The binder covers a mostly helical surface on a bacterial helix-turn-helix transcriptional regulator. Lysines and an arginine make one end of this patch positively charged. Beside them runs a polar stretch of threonine, glutamine and serine, followed by an exposed phenylalanine and the helix that carries it.

The target sequence is: METFGQKIKRLRKAKKMTQSELAESVGVDFTYISKIENGKSLRTPAESTIRKLAMFLETDAEELILLAKKVPQNFQETIVDDKLAVDFLRIFPKLNETQRGIVEKIIEQAEKSS

The starting design, a minibinder of 71 residues, is: SSMALRIVEETIGKVKNNIKIGKQESFDQAWLLIIDGVALARANGLTEQVKELKKLNDQTSDAEMAADAAQ

This is the structural model for those sequences.
């Protein structure tokens, strides 16, 4: 599975950007991108920084935040007080293949409705 | 300090050599050397050496992308 730093490097290179160019776009020091990409960062970037990275790298911000092992703030606000969402999170790891297939259909139908 | 300057200048030389080698493991080493060199240079007020390391950081990015494109 691709790590956060590996994904940042891959997407940056696909955009033909240097680390300095990406750093300037996001408003961080030029070594910050290098530290992220090479696993030398002492802490996970703030969500706002990850959203800027996602914007300039043209990738899904929530997926990038999740890859960084963070729960996006808007996801937190959506599910914190919703008993159904909490109950679903508890059993999600226990779903078998048939049950997972049903969930995939629910998601697909819900996305068509939005 | 003169000791910090010598270490940073040695690091700059190592970065240049790793870029010249042009293999992924040498690019990985160049990234790490630049991170460490910038930290030491900044802690000692070596602003010209920070500028050189930033230029080498860009050269490392360009060299890595060029090597990938040749695959």
């Amino acid at each position: 599975m691709e790590t956060f730093g590996q994904k940042i490097k891959r997407l940056r290179k696909a955009k033909k950007m240097t680390q300095s160019e990406l750093a300037e776009s996001v408003g961080v020091d030029f070594t910050y991108i290098s530290k992220i990409e090479n696993g030398k960062s002492l802490r996970t970037p703030a969500e706002s920084t990850i959203r800027k990275l996602a914007m300039f790298l043209e990738t899904d911000a929530e997926e990038l935040i999740l890859l960084a092992k963070k729960v996006p703030q808007n996801f937190q606000e959506t599910i914190v007080d919703d008993k159904l969402a909490v109950d679903f999170l508890r059993i999600f790891p226990k779903l078998n293949e048939t049950q997972r297939g049903i969930v995939e259909k629910i998601i697909e139908q819900a996305e068509k409705s939005s | 300090s003169s000791m910090a300057l010598r270490i940073v200048e040695e690091t700059i030389g190592k970065v240049k050599n790793n870029i010249k080698i042009g293999k992924q493991e040498s690019f990985d080493q160049a990234w790490l050397l630049i991170i460490d060199g910038v930290a030491l240079a900044r802690a000692n007020g070596l602003t010209e050496q920070v500028k050189e390391l930033k230029k080498l950081n860009d050269q490392t990015s360009d060299a890595e992308m060029a090597a990938d494109a040749a695959q």

Every structure and outcome here is computed rather than measured, with changes in binding reflecting how a structure prediction model rates each variant's interface.

At the start, the binder's second helix lies along the target from Asp29 to Lys40. Its third helix runs from target Phe30, past Thr18, Gln19 and Ser20, to Lys9 and Lys13. Each mutation is made in the binder, on the running best, which is initially the starting design.

The first mutant, Trp31Tyr, is expected to be a stronger binder and becomes the running best. In the second helix, tyrosine rests against target Gln19 and Asn38, just as tryptophan does. The unchanged partners do not explain the gain, though a smaller side chain may fit more easily between these polar residues.

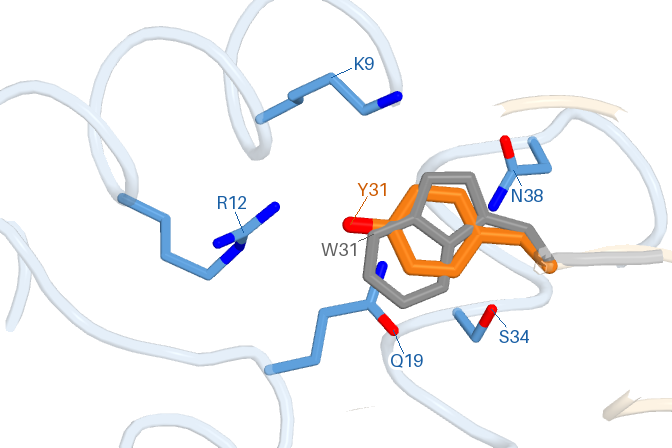
Trp31Tyr near target Gln19, Ser34 and Asn38, with the old side chain in gray, the new one in orange and target residues in blue. Dashes in these pictures mark polar contacts in a single prediction; the text goes by what most predictions agree on, which may be fewer bonds.

Asn17Glu leaves predicted binding about where it is, and the mutation is not kept. This position lies in the first helix, where neither asparagine nor glutamate makes a lasting contact with the target, so the added charge has no partner across the interface.

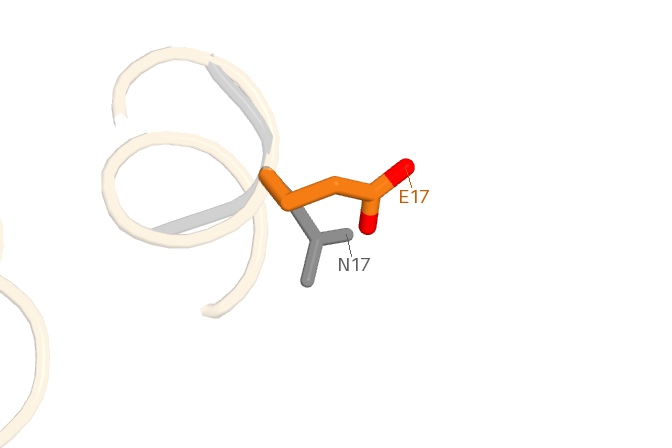
Asn17Glu, with no target residue close enough to draw.

With Gly13Ala, the prediction is again level, and glycine stays. Alanine generally favors a helix more than glycine does, but neither engages the target from this spot in the first helix.

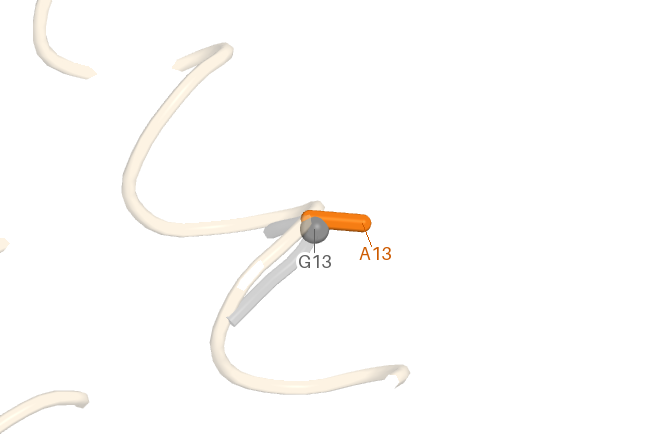
Gly13Ala, with no target residue near enough to be shown.

Glu64Gln comes out behind in the prediction and is dropped. In the running best, this third-helix glutamate lies against target Lys9 and Lys13 and forms salt bridges with Lys9 and Arg12. Glutamine keeps only the touch on Lys13. Since the two side chains have nearly the same shape, the missing negative charge is the likely cause.

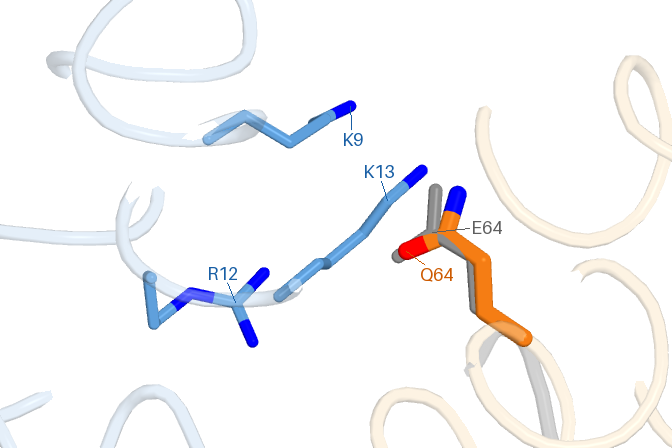
Glu64Gln beside target Lys9, Arg12 and Lys13.

Tyr31Phe is expected to bind about as well as the running best, so tyrosine remains. Without the hydroxyl, the ring still meets target Gln19 but loses Asn38. Neither the hydroxyl nor that contact seems to matter much.

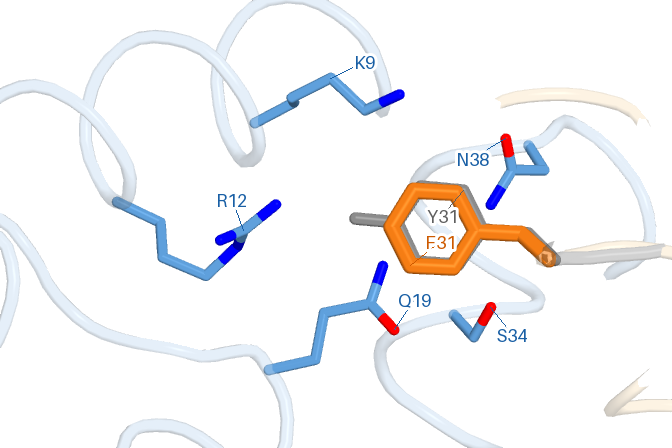
Tyr31Phe among target Gln19, Ser34 and Asn38.

The mutant Asp58Leu is expected to be a weaker binder and is set aside. Aspartate, in the third helix, forms a hydrogen bond with target Ser20. Leucine cannot, and leans on target Thr18 instead, while binder Val38 gains a contact with target Phe30. The added packing apparently does not repay the loss of a polar partner for the serine hydroxyl.

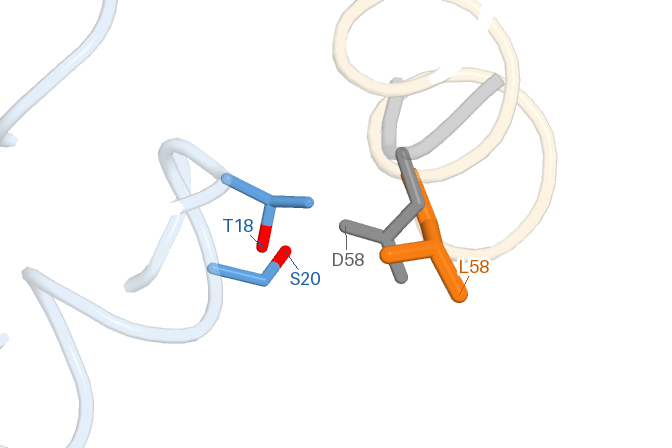
Asp58Leu next to target Thr18 and Ser20.

Asp28Ser makes no real difference to the prediction and is not carried forward. The second-helix aspartate forms a salt bridge with target Lys9, whereas serine only grazes target Asn38. This bridge looks dispensable, perhaps because binder Glu64 also pairs with that lysine.

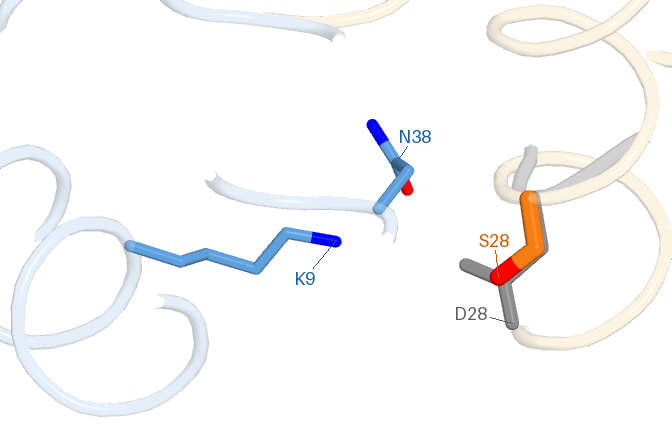
Asp28Ser with target Lys9 and Asn38.

Asp58Trp comes out far behind in the prediction, and aspartate is retained. As with leucine, the hydrogen bond to target Ser20 gives way to contact with Thr18, and binder Val38 reaches target Phe30. The same exchange costs much more here, which suggests that a bulky ring adds a problem of fit to the loss of the bond.

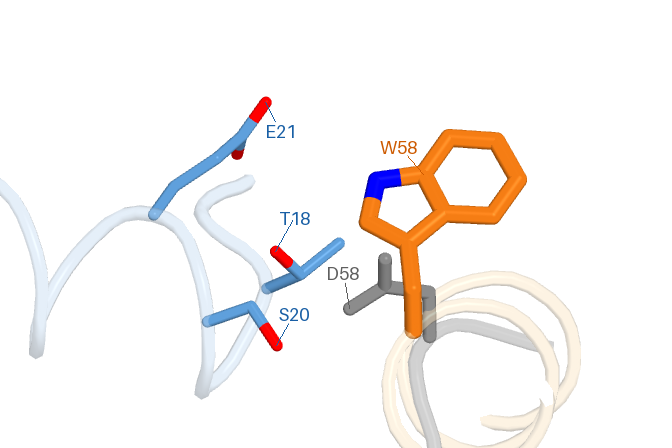
Asp58Trp near target Thr18, Ser20 and Glu21.

For Lys54Asn, the expectation is a weaker binder, so lysine stays in the third helix. Both side chains touch target Phe30, and the contacts alone do not account for the drop. Lysine's long hydrocarbon stem may cover an aromatic ring better than a short, polar asparagine can.

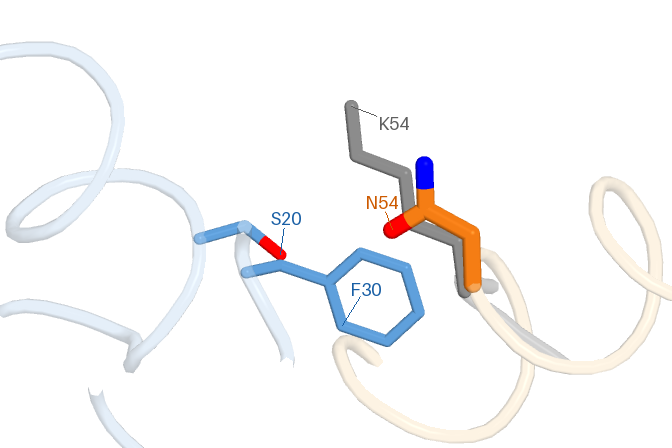
Lys54Asn beside target Ser20 and Phe30.

Ser61Asn comes out ahead in the prediction and becomes the running best, joining Tyr31. In the design it replaces, this third-helix serine simply touches target Thr18. Asparagine keeps that contact, settles against Gln19, and hydrogen bonds to both the backbone and the side chain of that glutamine. Its amide reaches farther than serine's hydroxyl and can donate and accept hydrogen bonds, which plausibly explains the gain.

The rest of the interface shifts too. Binder Ile34 now meets target Phe30, while binder Asp28 loses its bridge to Lys9, Tyr31 leaves Gln19, and Glu64 no longer lies against Lys13.

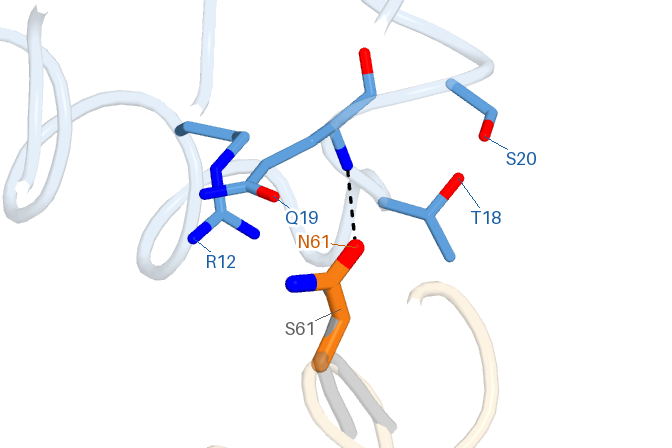
Ser61Asn with target Arg12, Thr18, Gln19 and Ser20.

Glu64Lys is expected to be a much weaker binder and is discarded. It removes the salt bridge to target Lys9, and the model can no longer place the binder with confidence, so no new contacts can be described. Repulsion is a reasonable inference, since a positive charge would now face the target's lysines.

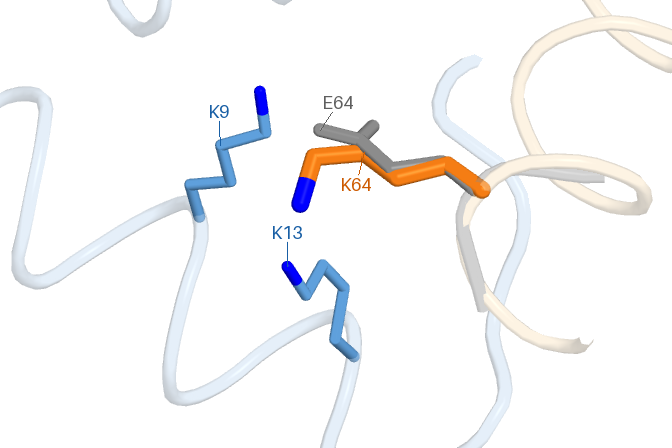
Glu64Lys laid onto the pose of the running best, with target Lys9 and Lys13.

Asp68Glu comes out even in the prediction, and aspartate stays. Near the end of the third helix, either acid forms a salt bridge with target Lys13. The flexible lysine can presumably accommodate an extra methylene in its partner.

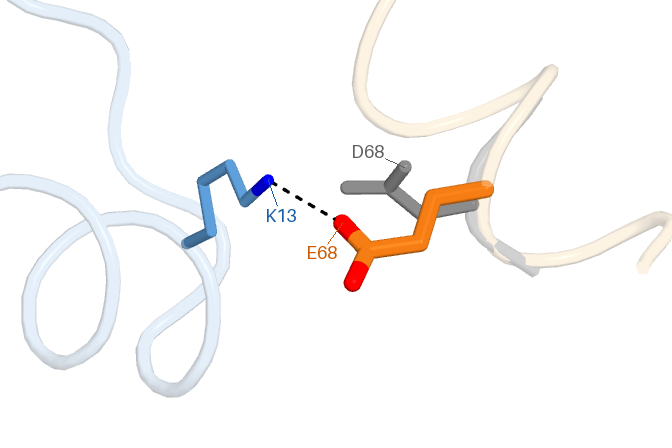
Asp68Glu facing target Lys13.

Predicted binding also holds steady with Tyr31Leu, which is not adopted. Tyrosine rests on target Asn38, while leucine only brushes Gln19, Ser34 and Asn38. Elsewhere, binder Asp28 regains its bridge to target Lys9, and binder Ile34 loses target Phe30. An aromatic ring does not appear necessary at position 31.

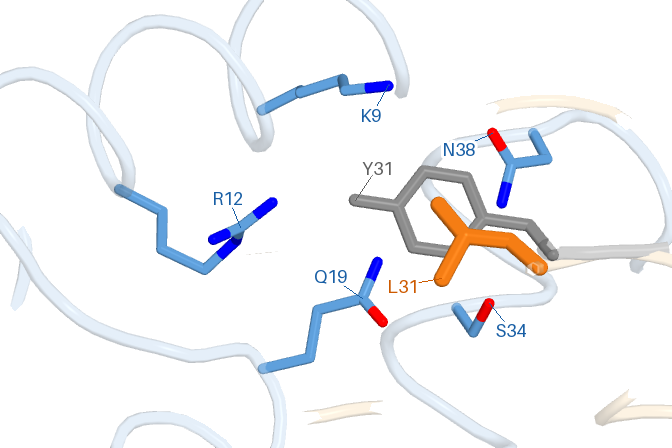
Tyr31Leu near target Gln19, Ser34 and Asn38.

Arg42Val is expected to be neither a stronger nor a weaker binder, and arginine is left in place. The second-helix arginine forms a salt bridge with target Asp29, whereas valine makes no persistent contact. The pair may be exposed enough that water serves its charges nearly as well as they serve each other.

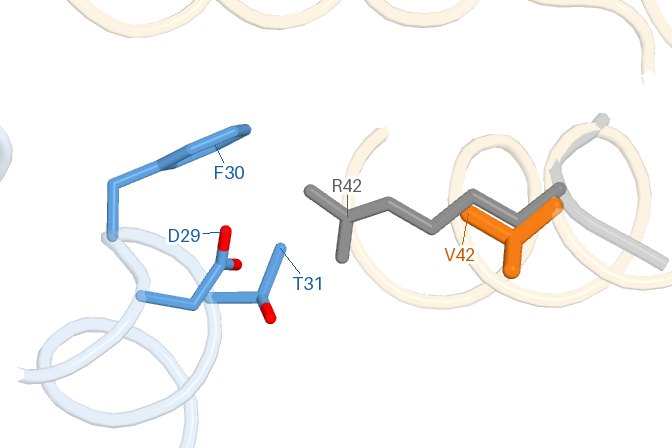
Arg42Val with target Asp29, Phe30 and Thr31.

The prediction hardly moves for Ile34Val, so isoleucine remains. Both branched, hydrophobic side chains reach from the second helix to target Phe30, and the extra carbon of isoleucine seems to add little.

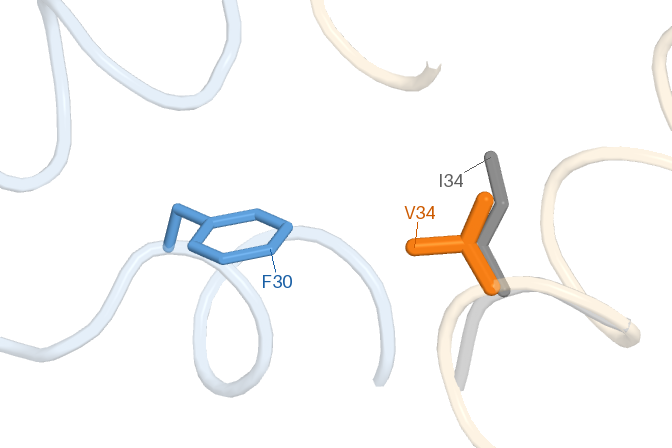
Ile34Val against target Phe30.

Asn61Lys falls far behind in the prediction and is not kept. Asparagine nestles against target Thr18 and Gln19 and hydrogen bonds to the latter, but with lysine no reliable arrangement of the complex emerges. A long, charged side chain that cannot accept hydrogen bonds is probably a poor match for a site that accommodates serine and asparagine.

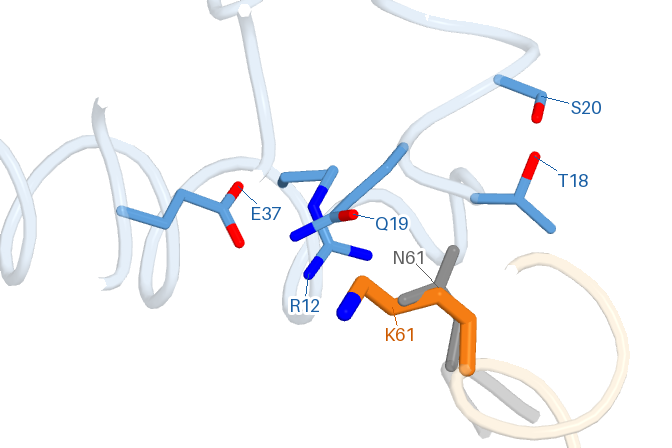
Asn61Lys among target Arg12, Thr18, Gln19, Ser20 and Glu37.

Tyr31Asn finishes level with the running best in the prediction, and tyrosine stays. The ring's contact with target Asn38 is replaced by hydrogen bonds to Gln19 and Asn38. Binder Asp28 bridges to target Lys9 again, Leu32 touches Asn38, and Glu64 returns to Lys13. However, binder Ile34 leaves target Phe30, and Asn61 loses its hydrogen bond to the Gln19 side chain. Gains and losses may cancel, so new hydrogen bonds need not mean a better interface.

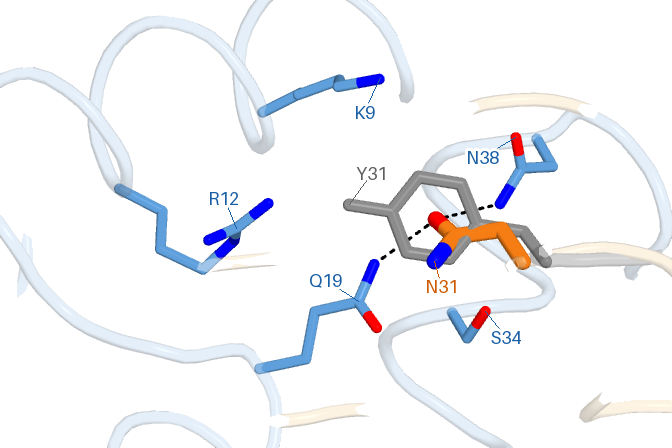
Tyr31Asn with target Gln19, Ser34 and Asn38.

Glu64Val is expected to be a far weaker binder, and glutamate is retained. The salt bridge to target Lys9 is no longer possible, and the binder's placement becomes too uncertain to read contacts from. Valine is uncharged like glutamine, but also short, nonpolar and less suited to a helix, which may explain its larger penalty.

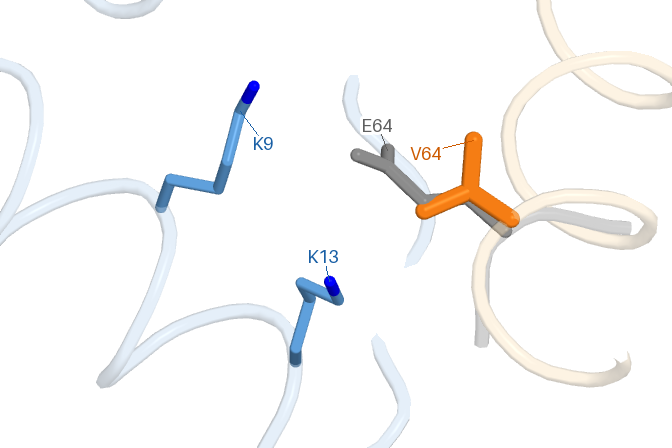
Glu64Val near target Lys9 and Lys13.

The best design overall carries Trp31Tyr and Ser61Asn. It comes out far ahead of the starting design in the prediction, and its interface is modelled with confidence.

Its sequence is: SSMALRIVEETIGKVKNNIKIGKQESFDQAYLLIIDGVALARANGLTEQVKELKKLNDQTNDAEMAADAAQ

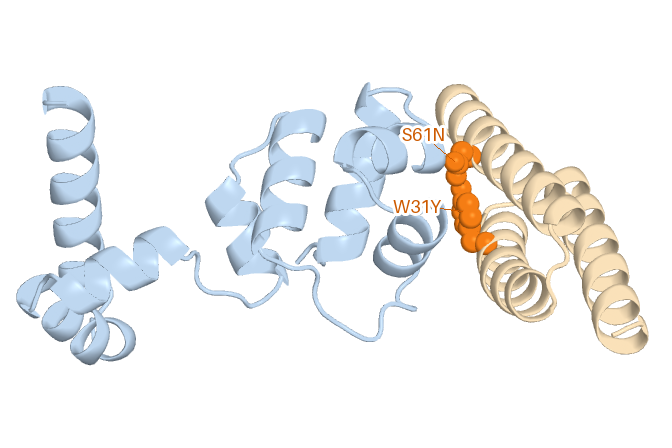
The final complex, with the target in pale blue, the binder in pale orange and the side chains that differ from the start as orange spheres.

Against this target, the predictions favor a third helix with closely matched polar side chains. They call for glutamate at binder position 64, facing target Lys9, asparagine at 61, hydrogen bonding to Gln19, and aspartate at 58, paired with Ser20. Lysine is preferred to asparagine at 54, against target Phe30, and either acid serves at 68, opposite Lys13.

The second helix is more forgiving. At binder position 31, tyrosine is favored over tryptophan, and phenylalanine, leucine and asparagine each do about as well as tyrosine. Isoleucine or valine suits 34, and the salt bridges from 28 and 42 can each be spared. Binder Leu32, Ile35, Val38, Asn57 and Met65 also line the interface, but they are never varied, so their importance is untested.

What the predictions disfavor is losing or reversing the charge at 64, putting lysine at 61, shortening the lysine at 54 to asparagine, and trading the hydrogen bond at 58 for a hydrophobic side chain, especially a large one.